Biochemist: A phenylalanine near the tail of the target, a WG repeat-containing protein from Campylobacter blaseri, stands out in a site made of strands and loops.

The target is: MANKDGEILIEPKFDFIDDFNEYGLAQIELDEKYGLINNKGEIVLEPKFDFIDSFDEYGIAQIELDEKCGLVDKTGKILIKPKFDEIDQFNENGFTVVRLDYEVGIINTKGKLVIDFGEFCLS

The starting minibinder, 66 residues long, is: QNEILVSKHKVKDDDDKDLYAYIYYVGEDENYVYLKITFRDAKTGSPVSVLLFREKKKYFKFKILQ

This is the structural model for those sequences.
């Protein structure tokens, strides 16, 4: 079992634990689902996702479940539950494109829609 | 090949600063429509940033502003 020197102490079994990144987070895998653990050994995101991307400069990573995209921050807080078809990378000012059902919206780094779906077609 | 203004939106950045987002149709190819959003400071009109992206023509409905 691990101890504080990198060994796991009586944990639920994980199939894999990755190296820690610059935020002190590592991916964990259980039954082909992915989550996140911090460098204190605390699970910050339960292994329930099909994919977790690398964290960007805002400390935000894409998560995927059932072919839908969402966002998580470096504390494990879900900013967007997996519901969008695609989420692009954030630009220098913290905006990006989200896609759902062939419509487009714009979000900020808090996961808030600042230009809602359907605003690209004015009548 | 002029860019066509589609819409204009007032938005706030992460610092609660007011910006105008101008959405342009930039062009298209066989499969995609190409779009650009320019963000400008709402008070000064100075350019702040740009988003460039494309959407599949087959499924994307897009209306030019009249």
């Amino acid at each position: 079992m691990a101890n504080k020197d990198g060994e796991i102490l009586i944990e639920p079994k994980f199939d894999f634990i990755d190296d820690f990144n610059e935020y002190g987070l590592a991916q964990i895998e259980l039954d082909e689902k992915y989550g996140l653990i911090n460098n204190k050994g605390e699970i910050v995101l339960e292994p329930k996702f099909d994919f977790i991307d690398s964290f960007d400069e805002y400390g935000i990573a894409q998560i995927e479940l059932d072919e839908k995209c969402g966002l998580v921050d470096k504390t494990g807080k879900i900013l967007i539950k997996p519901k969008f078809d695609e989420i692009d990378q954030f630009n220098e000012n913290g905006f990006t494109v989200v896609r759902l059902d062939y419509e487009v919206g714009i979000i900020n780094t808090k996961g808030k829609l600042v230009i809602d779906f359907g605003e690209f077609c004015l009548s | 090949q002029n860019e066509i203004l589609v819409s204009k939106h007032k938005v706030k950045d992460d610092d609660d600063k007011d910006l105008y987002a101008y959405i342009y149709y930039v062009g298209e190819d066989e499969n995609y429509v190409y779009l650009k959003i320019t963000f400008r400071d709402a008070k000064t009109g100075s350019p702040v940033s740009v988003l460039l992206f494309r959407e599949k023509k087959k499924y994307f409905k897009f209306k030019i502003l009249q």

Structural biologist: That is the target's F120, which meets the binder's I23, I37 and F53. All structures and binding effects here are computed, not measured. Each step alters the template, meaning the best binder so far.

Biochemist: The first substitution is I37W, in the third strand, where isoleucine rests against the target's I106 and F120. Does it leave the target bound more firmly?

Structural biologist: No, far less firmly, by prediction. No reliable complex emerges. Tryptophan is probably too large for the space between those hydrophobic side chains.

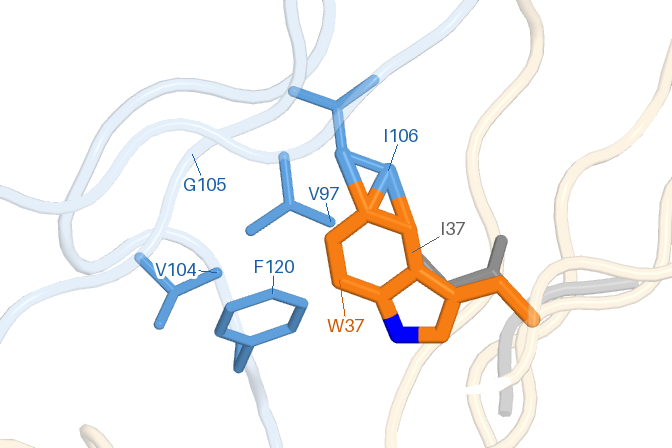
I37W beside the target's V97, V104, I106 and F120, with the old side chain gray, the new one orange and target residues blue. Each close-up shows one of several predicted models, with close polar atoms joined by dashes; only those that persist from model to model count as bonds in the text.

Biochemist: F60, in the binder's helix, touches the target's V104. What is your verdict on F60L?

Structural biologist: Unfavourable; predicted binding goes down. The binder's placement becomes uncertain. Leucine may cover V104 less well, or support the helix less well, than the ring does.

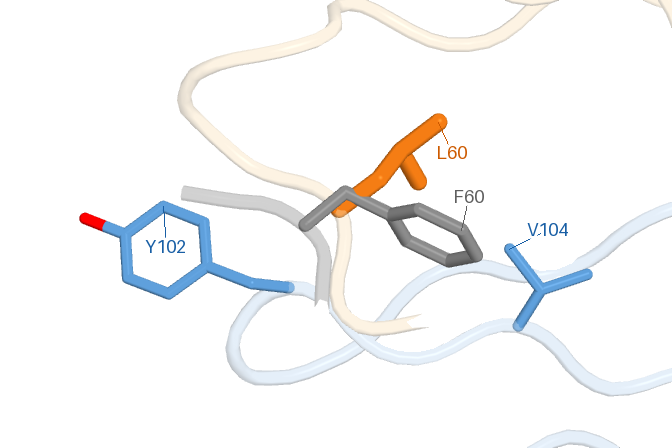
F60L near the target's Y102 and V104.

Biochemist: L35, in the third strand, has no lasting contact with the target. Would L35W bind better or worse than the template?

Structural biologist: Far better, in the prediction, and it becomes the template. Tryptophan reaches the target's F120 and C121, plausibly covering nonpolar surface that leucine cannot. The binder's Y25 now meets the target's L122, its F53 meets I106, and its R54 backbone hydrogen-bonds to R99. The gain comes despite losing a salt bridge from the binder's E55 to R99.

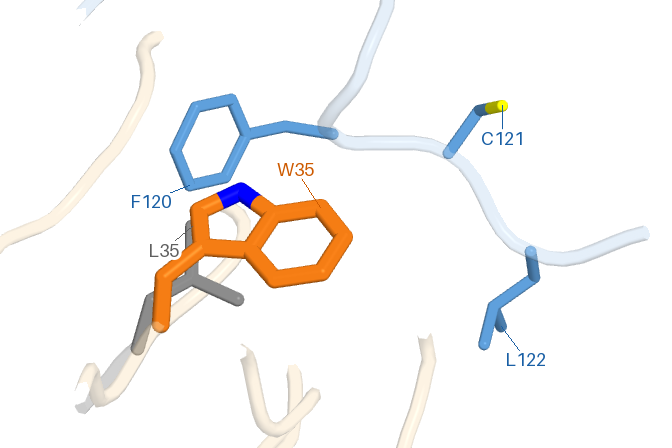
L35W with the target's F120, C121 and L122.

Biochemist: In the first strand, S7 grazes the target's E119, and V11 lies against its F95 and V114. How would you describe the impact of S7L with V11Q?

Structural biologist: Strongly negative, most likely. There is no dependable model of the complex. A polar glutamine may suit that hydrophobic patch poorly, but leucine could also be responsible.

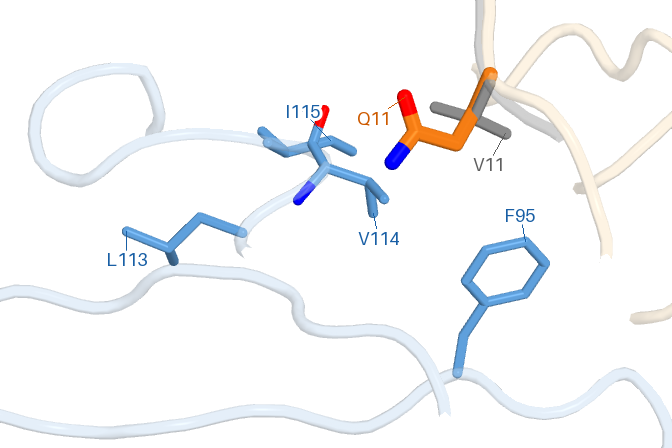
V11Q, laid onto the earlier design's pose, with the target's F95, L113, V114 and I115.

Biochemist: F53, in the fourth strand, sits among the target's V97, V104, I106 and F120. What does F53Y do to binding?

Structural biologist: It sharply weakens predicted binding, leaving no trustworthy arrangement. The only addition is a hydroxyl, which suggests a snug hydrophobic pocket with little room for an extra polar atom.

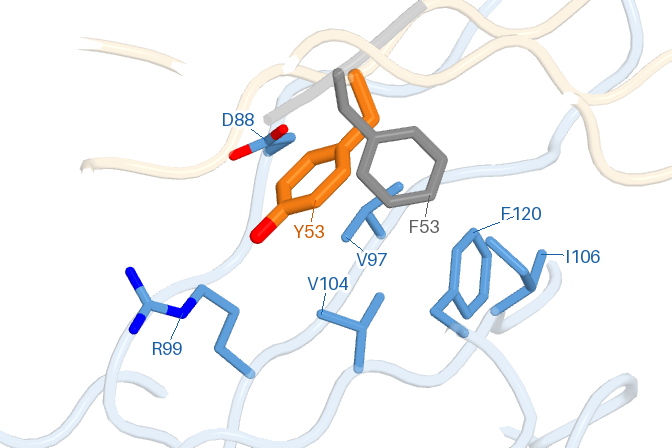
F53Y among the target's D88, V97, R99, V104, I106 and F120.

Biochemist: V11 still touches the target's F95 and V114, and the binder's loop residue D14 hydrogen-bonds to the target's T109. Give me a call on V11G with D14S: keep, cut, or indifferent?

Structural biologist: Indifferent; predicted binding is about flat, so the template stays. Glycine only brushes V114. Serine keeps the T109 bond and adds the target's N108 and K110, while the binder's K12 and D13 form backbone hydrogen bonds to N108. New loop contacts may offset the lost packing.

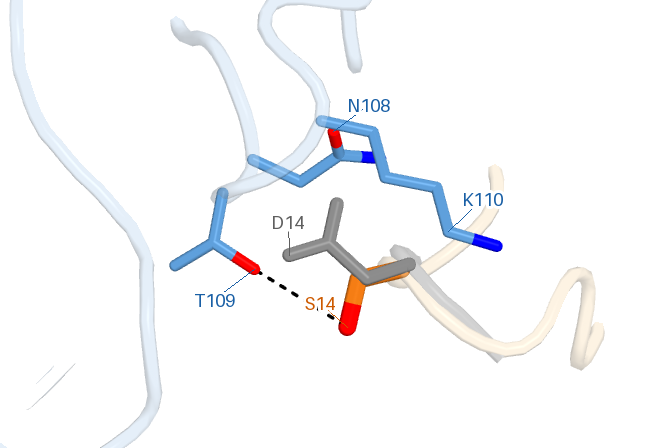
D14S with the target's N108, T109 and K110, the old binder laid onto the new pose.

Biochemist: W35 covers the target's F120 and C121. I'm curious whether W35F holds the target more firmly.

Structural biologist: No, it is expected to hold less firmly. Phenylalanine keeps F120 but loses C121, and the return of the binder's E55 salt bridge does not compensate. Tryptophan beats both leucine and phenylalanine here, so reach seems to matter.

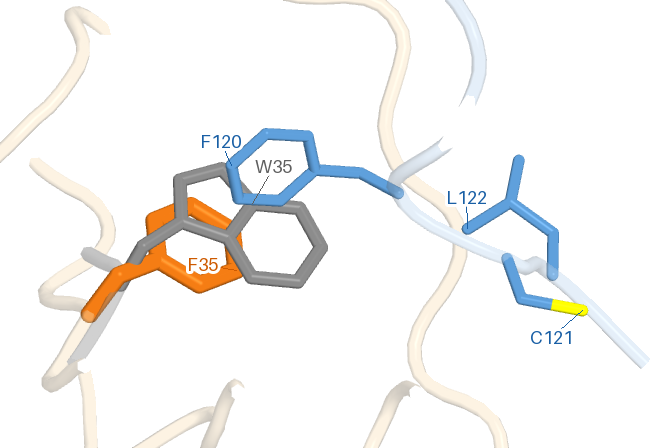
W35F with the target's F120, C121 and L122.

Biochemist: V48, in the fourth strand, touches the target's N93, while Y59 in the helix has no steady partner on the target. Your verdict on V48Q with Y59W?

Structural biologist: Favourable; computed binding goes up, and both enter the template. Glutamine hardly reaches N93, and tryptophan has no steady target contact, so their own contacts don't explain it. The binder's D13 and L19 now meet N93, D13 with a hydrogen bond. The effect may be indirect, and neither substitution can be credited alone.

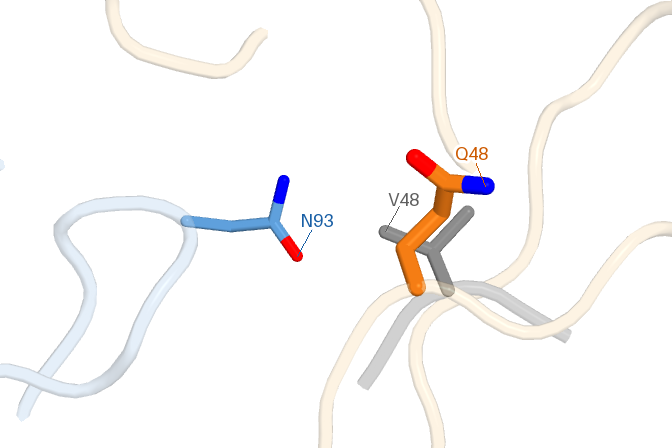
V48Q beside the target's N93.

Biochemist: L51, in the fourth strand, contacts the target's N91, F95, T96 and I106. Would L51F bind better or worse?

Structural biologist: Far worse than the template, as modelled. The ring finds the target's V97 but loses F95 and I106, and the binder's D13 and L19 also lose F95. A rigid ring apparently cannot fill leucine's niche without disturbing its neighbours.

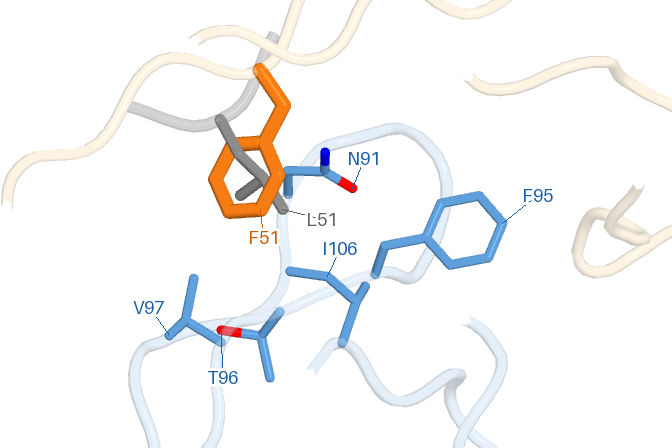
L51F with the target's N91, F95, T96, V97 and I106.

Biochemist: Nearby on that strand, S49 hydrogen-bonds to the target's N91 and N93. What is the impact of S49T?

Structural biologist: Negative, most likely. Threonine still touches N93 but makes neither bond, and the binder's D13 loses its own bond to N93. The added methyl may keep the hydroxyl from pointing at the asparagines.

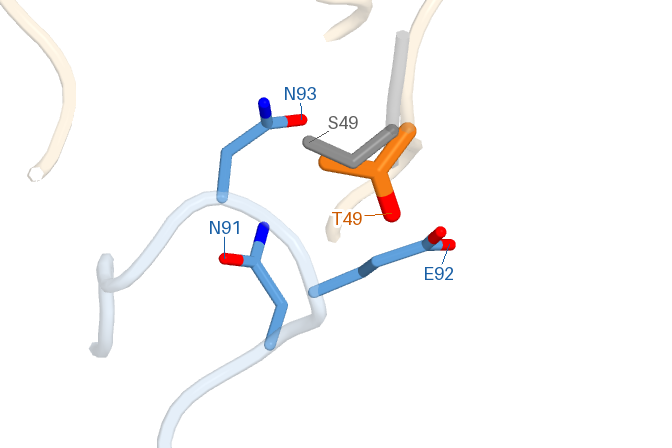
S49T with the target's N91, E92 and N93.

Biochemist: D14 still hydrogen-bonds to the target's T109. What does D14E do?

Structural biologist: Nothing notable; predicted binding holds steady, and the template keeps aspartate. Glutamate retains the bond and extends to the target's Y58 and G94, but that extra reach seems to add little.

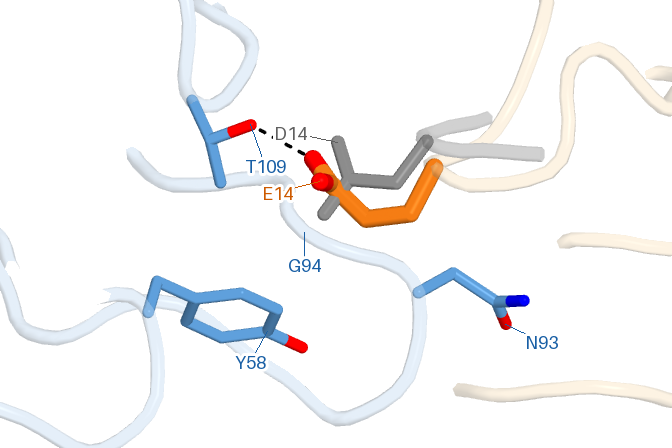
D14E with the target's Y58, N93, G94 and T109.

Biochemist: Now D14F replaces that same T109 partner, and F39Y alters a third-strand ring lying against the target's F95. Keep, cut, or indifferent?

Structural biologist: Cut; predicted binding worsens greatly. F14 touches the target's Y58, N93 and T109, trading the T109 bond for a backbone bond with N93, and Y39 stays against F95. Farther off, the binder's W35 loses C121 and its I37 loses F120, as the target's F117 joins the interface. That rearrangement may be the cost, but either substitution could cause it.

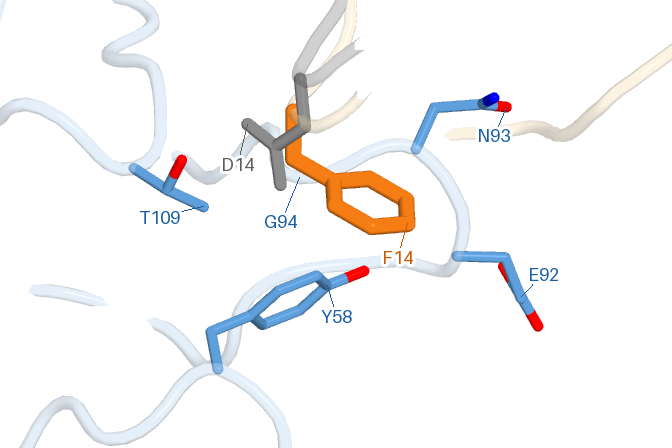
D14F with the target's Y58, E92, N93, G94 and T109.

Biochemist: H9, in the first strand, touches the target's I115 and E119, and D14 has its T109 bond. Does H9R with D14L leave the target bound more firmly?

Structural biologist: No, less firmly, according to the prediction. Arginine forms a salt bridge with E119 but gives up I115. Leucine touches the target's Y58, N93, G94 and T109 without a hydrogen bond. Lost packing or the lost bond could be responsible; the pair leaves that open.

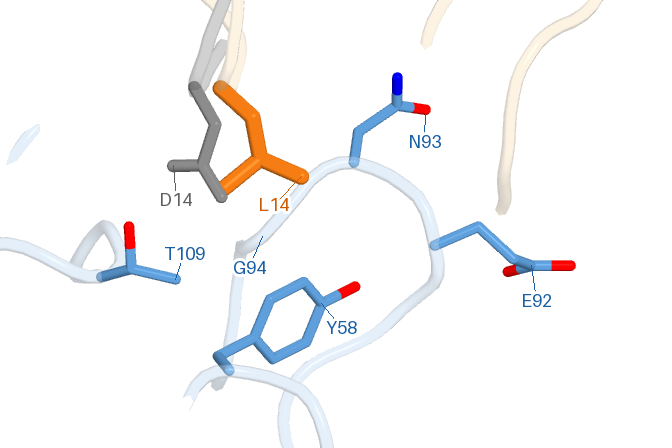
D14L with the target's Y58, E92, N93, G94 and T109.

Biochemist: D13, in the first strand, hydrogen-bonds to the target's N93 and touches its F95. A21, in the second, just skims its I115. What verdict on D13P with A21E?

Structural biologist: Very unfavourable; predicted binding falls steeply, with no convincing docked structure. Proline removes the bonding side chain and may distort the strand, while glutamate puts charge beside a hydrophobic residue. Either could be enough.

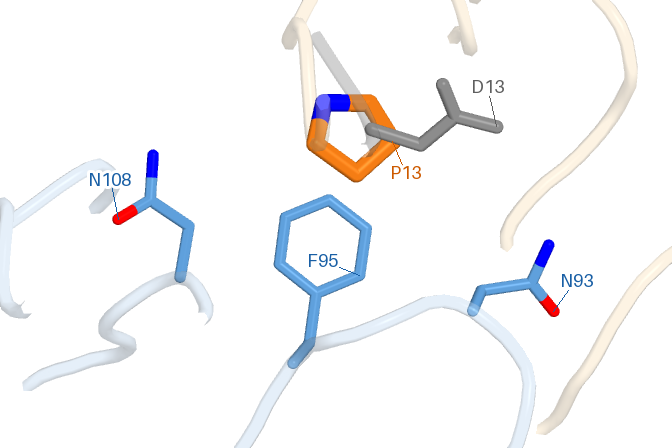
D13P with the target's N93, F95 and N108.

Biochemist: F53 remains among the target's V97, V104, I106 and F120. Would F53W bind better or worse?

Structural biologist: Far worse, in the model. Tryptophan keeps V97, V104 and F120, but meets the target's R99 instead of I106. Like tyrosine, it is larger than phenylalanine and carries a polar group, and the pocket appears to suit neither.

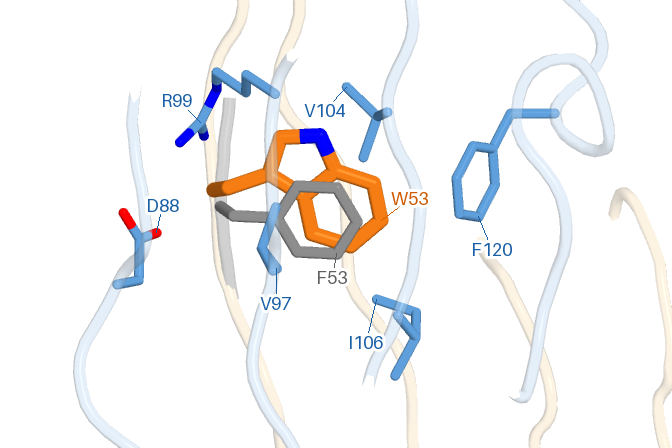
F53W among the target's D88, V97, R99, V104, I106 and F120.

Biochemist: Back in the loop, D14 is bonded to the target's T109. How would you describe the impact of D14V?

Structural biologist: Positive, most likely, and it joins the template. Valine leaves T109, rests against the target's Y58 and N93, and forms a backbone-to-backbone hydrogen bond with N93. A compact, branched side chain may settle the loop there. Phenylalanine makes that bond too, and both it and leucine reach Y58 in designs that fare worse, but each comes with a second substitution, so size is only a possible explanation.

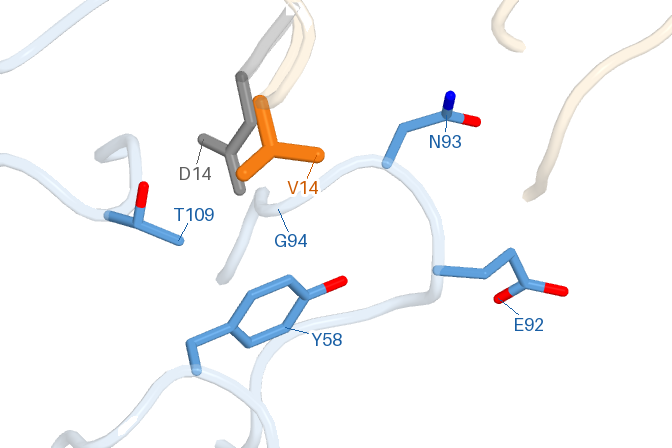
D14V with the target's Y58, E92, N93, G94 and T109.

Biochemist: Which design is best overall?

Structural biologist: The one carrying D14V, L35W, V48Q and Y59W. It has a confidently modelled interface and is predicted to bind far better than the start.

Its sequence is: QNEILVSKHKVKDVDDKDLYAYIYYVGEDENYVYWKITFRDAKTGSPQSVLLFREKKKWFKFKILQ

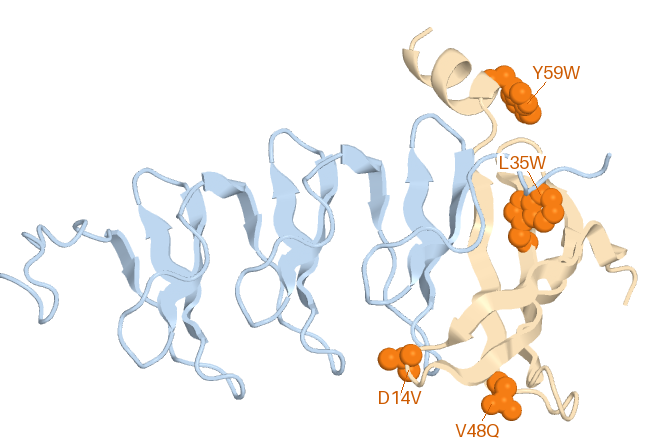
The whole final complex, target pale blue and binder pale orange, with side chains that differ from the start as orange spheres.

Biochemist: So what does this target want from a binder?

Structural biologist: The predictions favor a closely fitted hydrophobic core. The binder's I37, L51 and F53 cover the target's F95, V97, V104, I106 and F120, and every enlargement tried at those positions does badly. At the edge, a large ring helps: tryptophan at binder position 35 spans the target's F120 and C121. Phenylalanine is preferred to leucine at binder position 60.

Around the target's N91 and N93, they favor serine at binder position 49 and valine at 14, with D13 supplying another hydrogen bond. Q48 and W59 are supported only as a pair. They argue against extra bulk or polarity in the core, a smaller residue at 35, and branching at 49. Salt bridges to the target's R99 or E119 appear in several designs predicted to bind worse, so they look a poor trade for hydrophobic fit.